# Minibinder mutations against Ribonuclease VapC

The target is Ribonuclease VapC from Planctomycetia.

Target sequence: MNYLLDTNVCSAFVKRPSSLFHKFVQHSGRLATTTIVLGELSAWAYRRPHPETLLEPINNELLSEVALLDFDRRCADRFGRLRAELLSQGLGGNPVDLMIASVALEHDLTLVTNNVRHFEPIRGLRVEDWLA

Starting binder: RKPRSEMTPAERRAARRDELARKLRDMLALALRRAAGDNPFADDGIPPPSPAEIAEMRNRSQAEIDSL

Here is the predicted structure of the unmutated complex.
């Protein structure tokens, strides 16, 4: 397991799998996302008139290709340490982004996102952009 | 089939190539279904993959597999 996909990368795959086809083949069996990201994808689906049109590809096309990691007690401890560190530097950050980063740090995964600058203040986090 | 811990480096490379080949088949099937009109985002203006795009994805991924 090498990579944790953020919400924007997962939604890009759901919208148009061909945009990430090469990466999903290349890194088969090494991809993950987290229940935090699944929560955001679920919110996206339930805002549509027919949520099943998104829930089906999320469950049947995305989650068949990636492992799903819980935001568990160890991730919660990691998040607390990370948030306290950033607040001591005067940096608030988006809590959802920090939770996702905490899962990546706890599992020693490279975070995949097109919002590289959102994660720049987080020491020790490897970040790649697969949509560039 | 052998456990991964008992494989030679050559056997691990061959098993990885087989895994990637299976994944390539699955991804091509998905892209072809989207191209055939199973596209839940058509009303959102997101186009399906073209035949040229599918061919390029296949060739790029096959080249990576062949290089392992």
């Amino acid at each position: 397991m090498n990579y944790l996909l953020d919400t924007n990368v997962c939604s890009a795959f759901v919208k148009r799998p061909s945009s990430l086809f090469h990466k999903f083949v290349q890194h088969s069996g090494r991809l993950a996302t987290t229940t935090i990201v699944l929560g955001e994808l679920s919110a996206w689906a339930y805002r549509r008139p027919h949520p099943e049109t998104l829930l089906e590809p999320i469950n049947n096309e995305l989650l068949s290709e990636v492992a799903l990691l819980d935001f568990d007690r160890r991730c919660a401890d990691r998040f607390g340490r990370l948030r306290a560190e950033l607040l001591s530097q005067g940096l608030g950050g988006n809590p959802v982004d920090l939770m996702i980063a905490s899962v990546a740090l706890e599992h020693d995964l490279t975070l995949v996102t097109n919002n590289v600058r959102h994660f720049e203040p987080i020491r020790g986090l490897r970040v790649e952009d697969w949509l560039a | 089939r052998k456990p991964r811990s008992e494989m030679t480096p050559a056997e691990r490379r061959a098993a990885r190539r087989d895994e990637l080949a299976r994944k390539l088949r699955d991804m091509l099937a998905l892209a072809l279904r989207r191209a055939a009109g199973d596209n839940p985002f058509a009303d959102d203006g997101i186009p399906p993959p073209s035949p040229a795009e599918i061919a390029e994805m296949r060739n790029r991924s096959q080249a990576e597999i062949d290089s392992l």

All structures and binding changes here come from computational prediction, not from measurement.

## E19→M/F41→M/E53→Y

The thing to know about E19→M/F41→M/E53→Y is that it leaves the predicted interaction about where it was. In the binder's loop, methionine keeps F41's packing on target K15, W44 and L54 but loses V14. In helix 2, Y53 gives up a salt bridge to target R16 while still contacting target S18. Position 19 stays peripheral. The lost contacts do not explain the tie, and the starting design remains the running best.

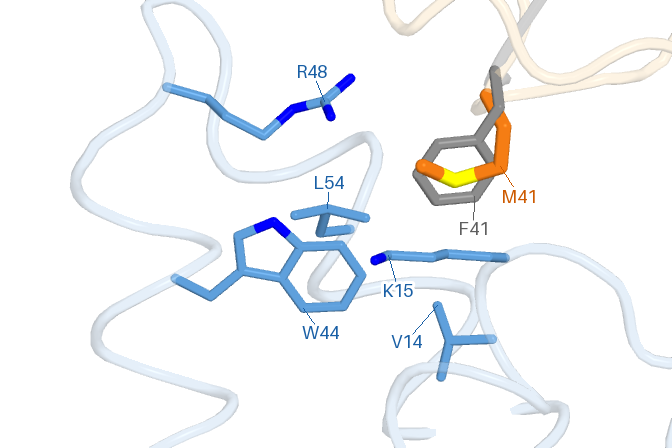
F41→M beside target V14, K15, W44 and L54, with the old side chain gray, the new one orange and target residues blue. Each close-up shows one of several predicted models, with close polar atoms joined by dashes; the text follows the consensus of the predictions, so the two can differ.

## E19→P/R34→Y/S61→T

Flag on E19→P/R34→Y/S61→T: a large predicted affinity loss. The mutant has no reliable placement and is dropped. Binder R34, in helix 1, normally hydrogen-bonds to the backbone of target V14 and K15 and pairs with target E61, a combination tyrosine cannot reproduce. Proline may also distort helix 1, so the cause is unresolved.

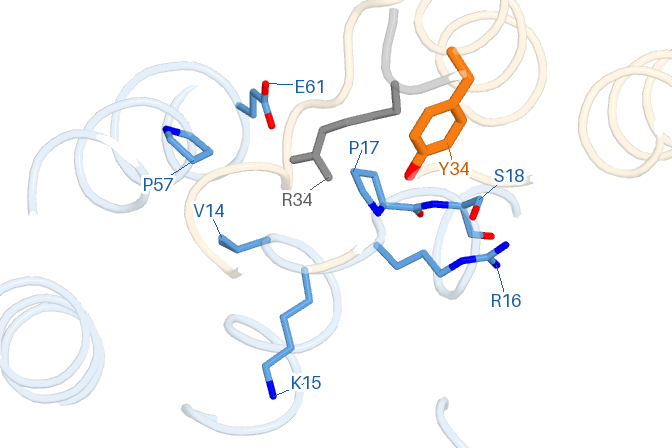
R34→Y laid onto the earlier design's pose, near target V14, K15, P17 and E61.

## A31→V

Against the target, A31→V is predicted to do better than the running best. Alanine at this helix 1 position makes no consistent contact, whereas valine packs against target S18 and F21. The larger nonpolar side chain probably fills spare room, outweighing the polar contacts that binder P48 and E53 lose. This mutant becomes the running best.

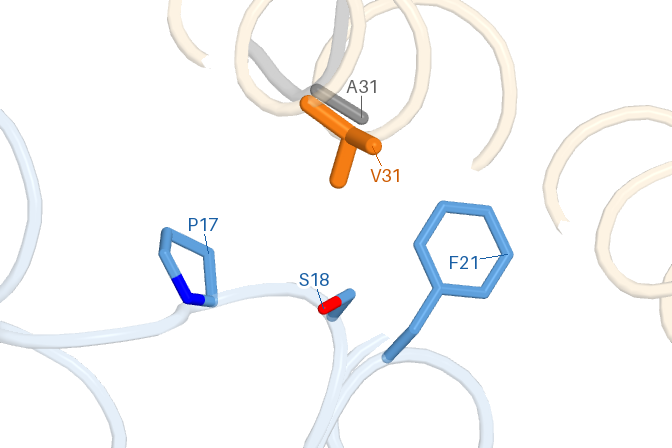
A31→V with target P17, S18 and F21.

## L20→S/L24→F

The predicted binding change for L20→S/L24→F is a steep decrease. In helix 1, binder L20 grazes target V25, Q26 and S28, and binder L24 rests on target F21. Serine removes nonpolar surface and phenylalanine may crowd its neighbors, but without a dependable pose neither explanation can be checked. Both leucines stay.

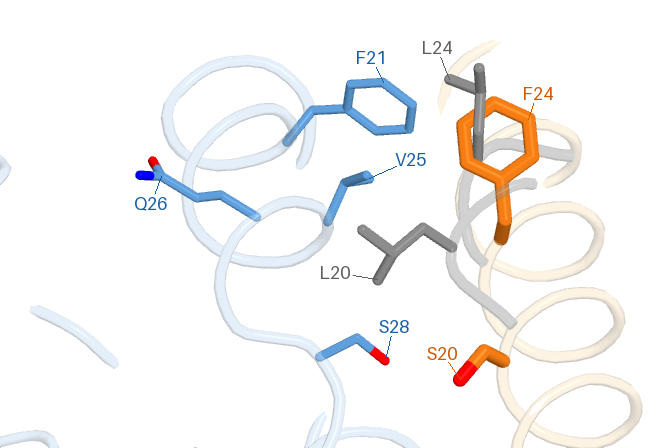
L20→S/L24→F with target F21, V25, Q26 and S28.

## R16→Q/K23→Y

The thing to know about R16→Q/K23→Y is that it greatly weakens the predicted interaction. The complex becomes uncertain, and the mutant is discarded. Binder R16 hydrogen-bonds to the backbone of target Q26 and S28, while binder K23 pairs with target E65. Removing both positive side chains may loosen this part of helix 1.

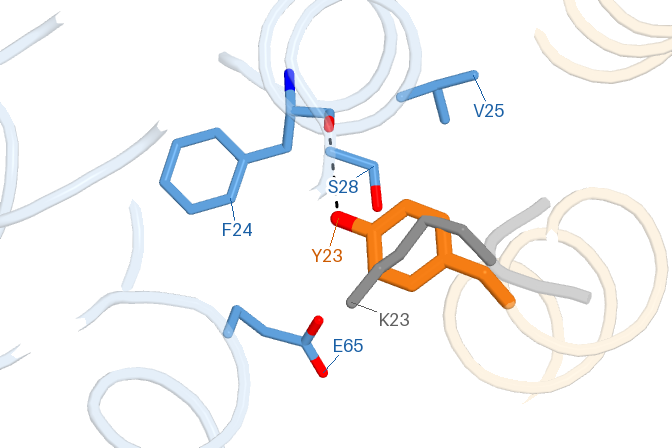
K23→Y with target F24, V25, S28 and E65.

## P47→D/P49→T/M57→Q

Flag on P47→D/P49→T/M57→Q: predicted affinity falls sharply. No convincing pose emerges, so the running best stands. Binder P47 makes a backbone hydrogen bond to target R16, binder P49 sits against target S18, and binder M57 covers target S18 and F21. Replacing two prolines could make the loop too flexible, though the three mutations cannot be separated here.

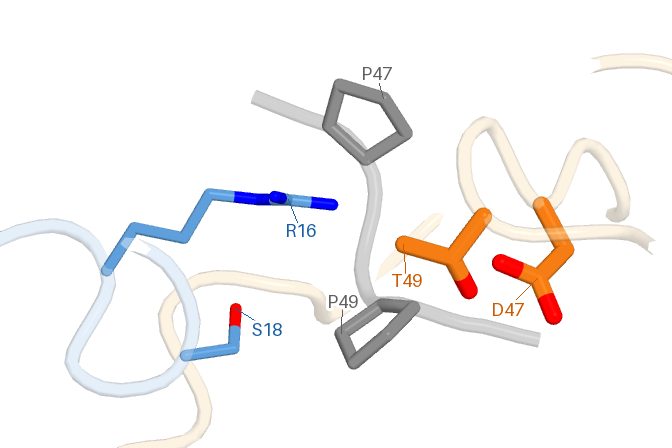
P47→D and P49→T laid onto the earlier design's pose, beside target R16 and S18.

## M57→Q/R58→Y

M57→Q/R58→Y is expected to bind the target better than the running best. In helix 2, glutamine keeps the packing on target F21, gives up target S18 and adds a hydrogen bond to the backbone of target H22. Y58 only brushes F21, which the arginine did not steadily reach. Binder P48 and E53 also recover their polar contacts. The amide's mix of reach and polarity plausibly helps, but the gain belongs to the pair, and both are carried forward.

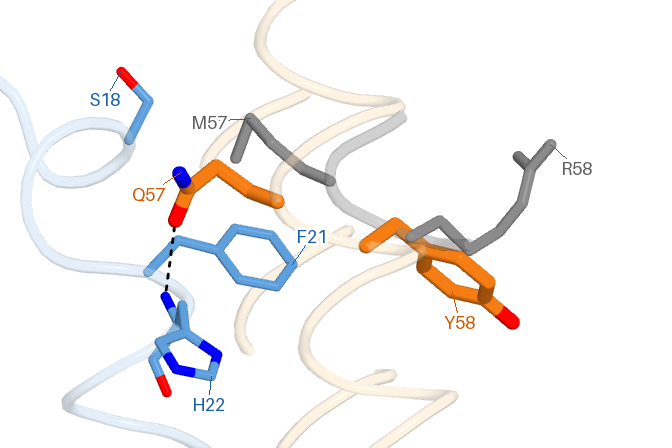
M57→Q/R58→Y with target S18, F21 and H22.

## V31→H/D44→Y/R60→I

The predicted binding change for V31→H/D44→Y/R60→I is a large decrease. Histidine puts a polar ring where binder V31 fits against target P17, S18 and F21. Tyrosine removes the binder loop's salt bridge to target R48, and isoleucine shortens the side chain lying on target H22. Any of these could explain why the mutant cannot be placed reliably, and none is kept.

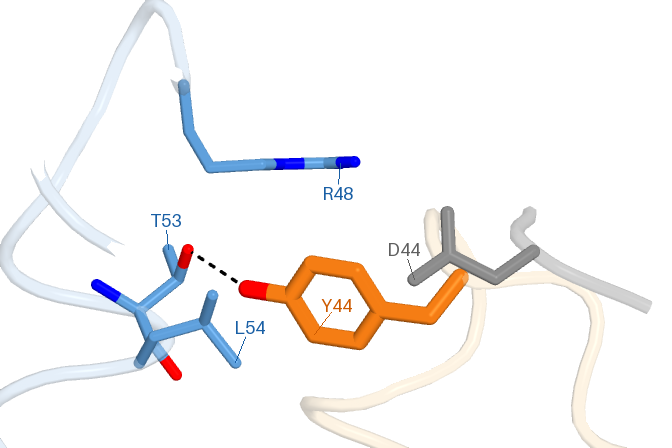
D44→Y with target R48, T53 and L54.

## Q57→D

The thing to know about Q57→D is that it weakens the predicted interaction. Aspartate still touches target F21 but loses the hydrogen bond to the backbone of target H22. It is shorter than glutamine and has no amide hydrogen to donate, which probably matters here. Binder E53 and E64 also lose a contact each. Q57 stays.

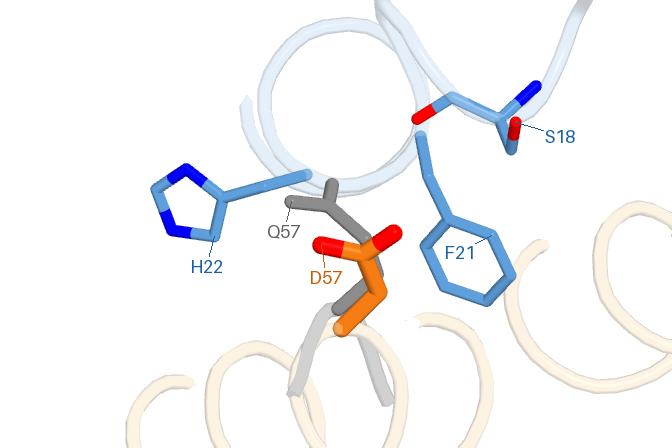
Q57→D with target S18, F21 and H22.

## R34→I/Q57→N/R60→Y

Flag on R34→I/Q57→N/R60→Y: a major predicted loss of affinity. The pose is unresolved and the mutant is set aside. Isoleucine can make none of binder R34's side-chain hydrogen bonds or its salt bridge, asparagine shortens the amide reaching target H22, and Y60 brings a rigid ring to the same histidine. Both mutants lacking R34 fare badly, suggesting that it is an anchor, although neither isolates it.

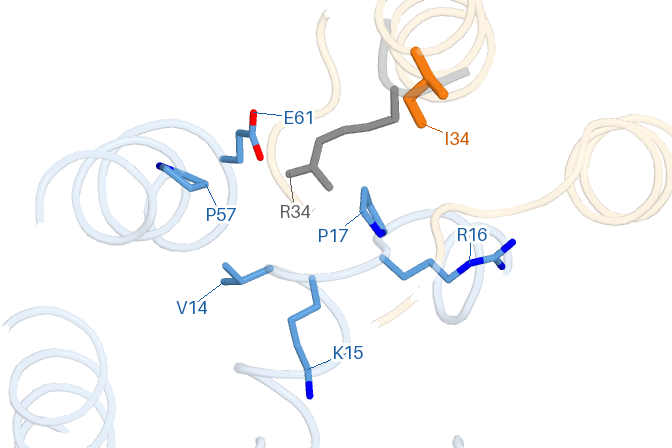
R34→I laid onto the earlier design's pose, near target V14, K15, P17 and E61.

## E19→A/L20→I/F41→L

Against the target, E19→A/L20→I/F41→L is predicted to do worse than the running best. Binder A19 loses a marginal contact, and I20 settles onto target V25. L41 retains target K15 and L54 but no longer reaches V14. That gap is a tempting explanation, yet M41 also lost V14 in a mutant that tied, so the contacts do not settle it. The running best is unchanged.

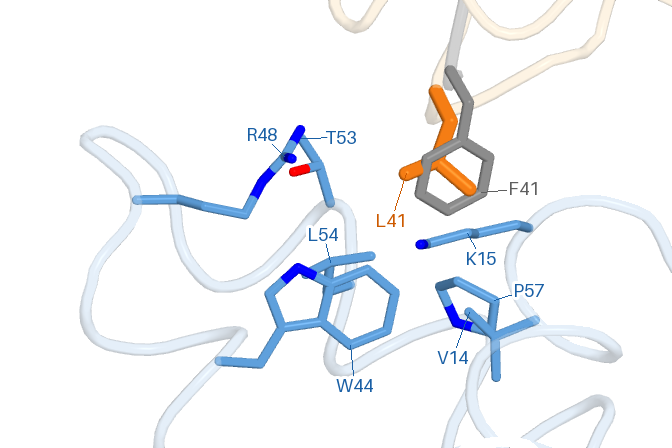
F41→L with target V14, K15, W44 and L54.

## P47→D/S61→T/E64→Y

The predicted binding change for P47→D/S61→T/E64→Y is an increase. Binder D47 preserves the backbone hydrogen bond to target R16, an interaction that needs no particular side chain. In helix 2, T61 keeps target V25 and adds a hydrogen bond to target H22, while Y64 packs on H22 as well as Q26. Better coverage of that histidine is a plausible source of the gain. All three enter the running best.

P47→D and M57→Q have now both appeared in improved designs. That casts suspicion on P49→T in their earlier combination, though the backgrounds differ.

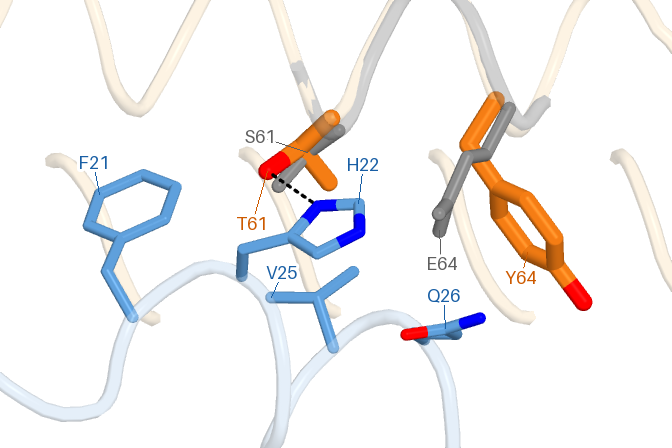
S61→T and E64→Y with target F21, H22, V25 and Q26.

## Y58→H

The thing to know about Y58→H is that it leaves the predicted interaction essentially alone. Both rings only skim target F21, and binder T61 picks up a contact with it. Position 58 seems to sit at the rim, with little need for tyrosine specifically. Y58 is retained.

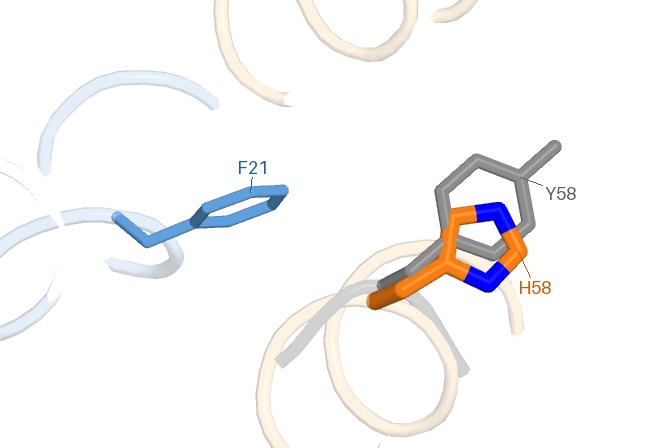
Y58→H beside target F21.

## E19→T/L24→W/P49→K

Flag on E19→T/L24→W/P49→K: much lower predicted affinity. The mutant finds no trustworthy pose and is dropped. Binder position 19 has little contact to lose, but tryptophan may be too large for L24's place against target F21. Lysine replaces the loop proline on target S18 and brings positive charge near target R16. Positions 24 and 49 are each suspect again, with neither tested alone.

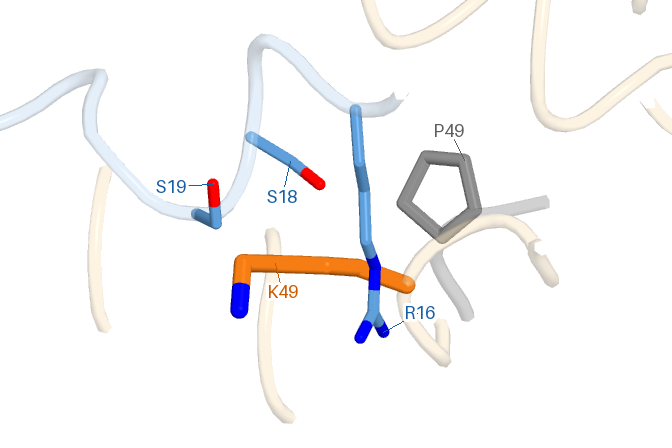
P49→K with target R16, S18 and S19.

## R16→M

R16→M is expected to bind the target less well than the running best. Methionine loses the hydrogen bonds to the backbone of target Q26 and S28 and finds no lasting contact of its own. Binder L20 also leaves target V25. Those hydrogen bonds apparently outweigh any repulsion between the arginine and nearby target R30, so binder R16 stays.

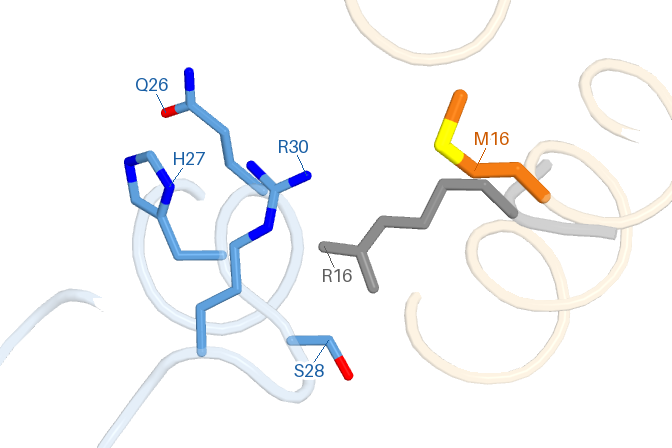
Binder R16→M with target Q26, H27, S28 and R30.

## M27→Y

The predicted binding change for M27→Y is a large decrease. From helix 1, methionine packs against target F13, F21, F24 and V25. Tyrosine keeps all four and adds a hydrogen bond to target E65. Despite some gains elsewhere, binder P48, E53 and Q57 each lose a hydrogen bond. The rigid ring may shift the binder where flexible methionine fits easily. M27 is kept.

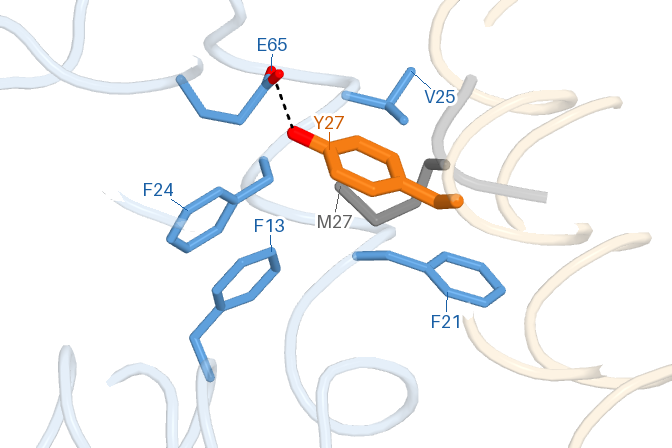
M27→Y with target F13, F21, F24, V25 and E65.

## M27→F/F41→Y

The thing to know about M27→F/F41→Y is that it severely weakens the predicted interaction. Binder F27 touches the same nonpolar cluster plus target E65, and Y41 keeps the contacts of F41. However, binder R34 and I46 lose contacts with target K15, and binder P48 loses its bond to target R16. Y41 may contribute, but the resemblance to M27→Y suggests that ring bulk at 27 is the problem. Neither mutation is kept.

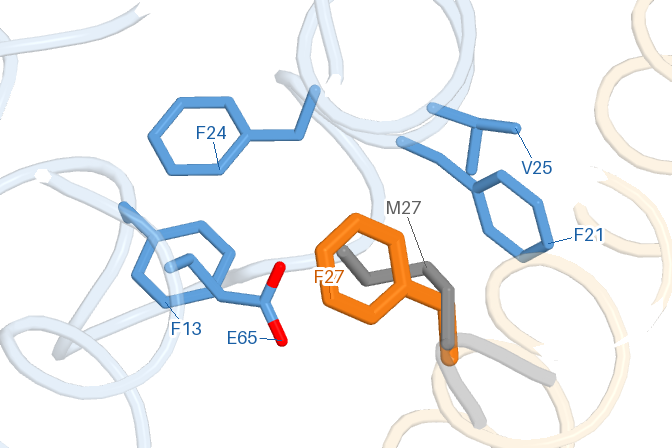
M27→F with target F13, F21, F24, V25 and E65.

## The final design and what the target favors

The best design overall carries A31→V/P47→D/M57→Q/R58→Y/S61→T/E64→Y. Its modelled interface is confident, and it is predicted to bind far better than the start.

Final binder: RKPRSEMTPAERRAARRDELARKLRDMLALVLRRAAGDNPFADDGIDPPSPAEIAEQYNRTQAYIDSL

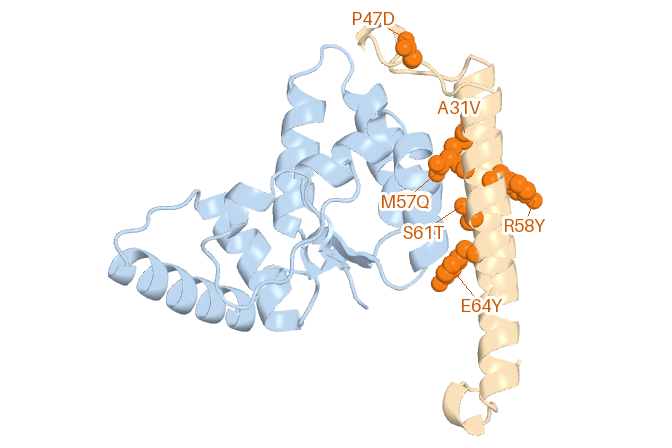
The whole final complex, with the target pale blue, the binder pale orange and side chains that differ from the start as orange spheres.

The predictions favor a nonaromatic, nonpolar face on binder helix 1 around target F21: flexible M27, compact V31 and probably L24. On either side, they favor arginines that reach the target backbone, with binder R16 supported by a single mutation and R34 only by combinations.

In the binder's loop, the favored design keeps F41 on target V14, K15 and L54, D44 paired with target R48, and P49 on target S18, though none is tested alone. Position 47 accepts proline or aspartate. In helix 2, the predictions prefer glutamine over aspartate at 57, and T61 and Y64 join R60 around target H22. Binder position 58 tolerates tyrosine or histidine.

The predictions argue most clearly against an aromatic ring at binder 27, a short acid at 57 and losing the hydrogen bonds at 16. More tentatively, they discourage large rings at 24 and replacing R34 or P49. As M27→Y shows, an extra local contact can accompany a much poorer predicted interface.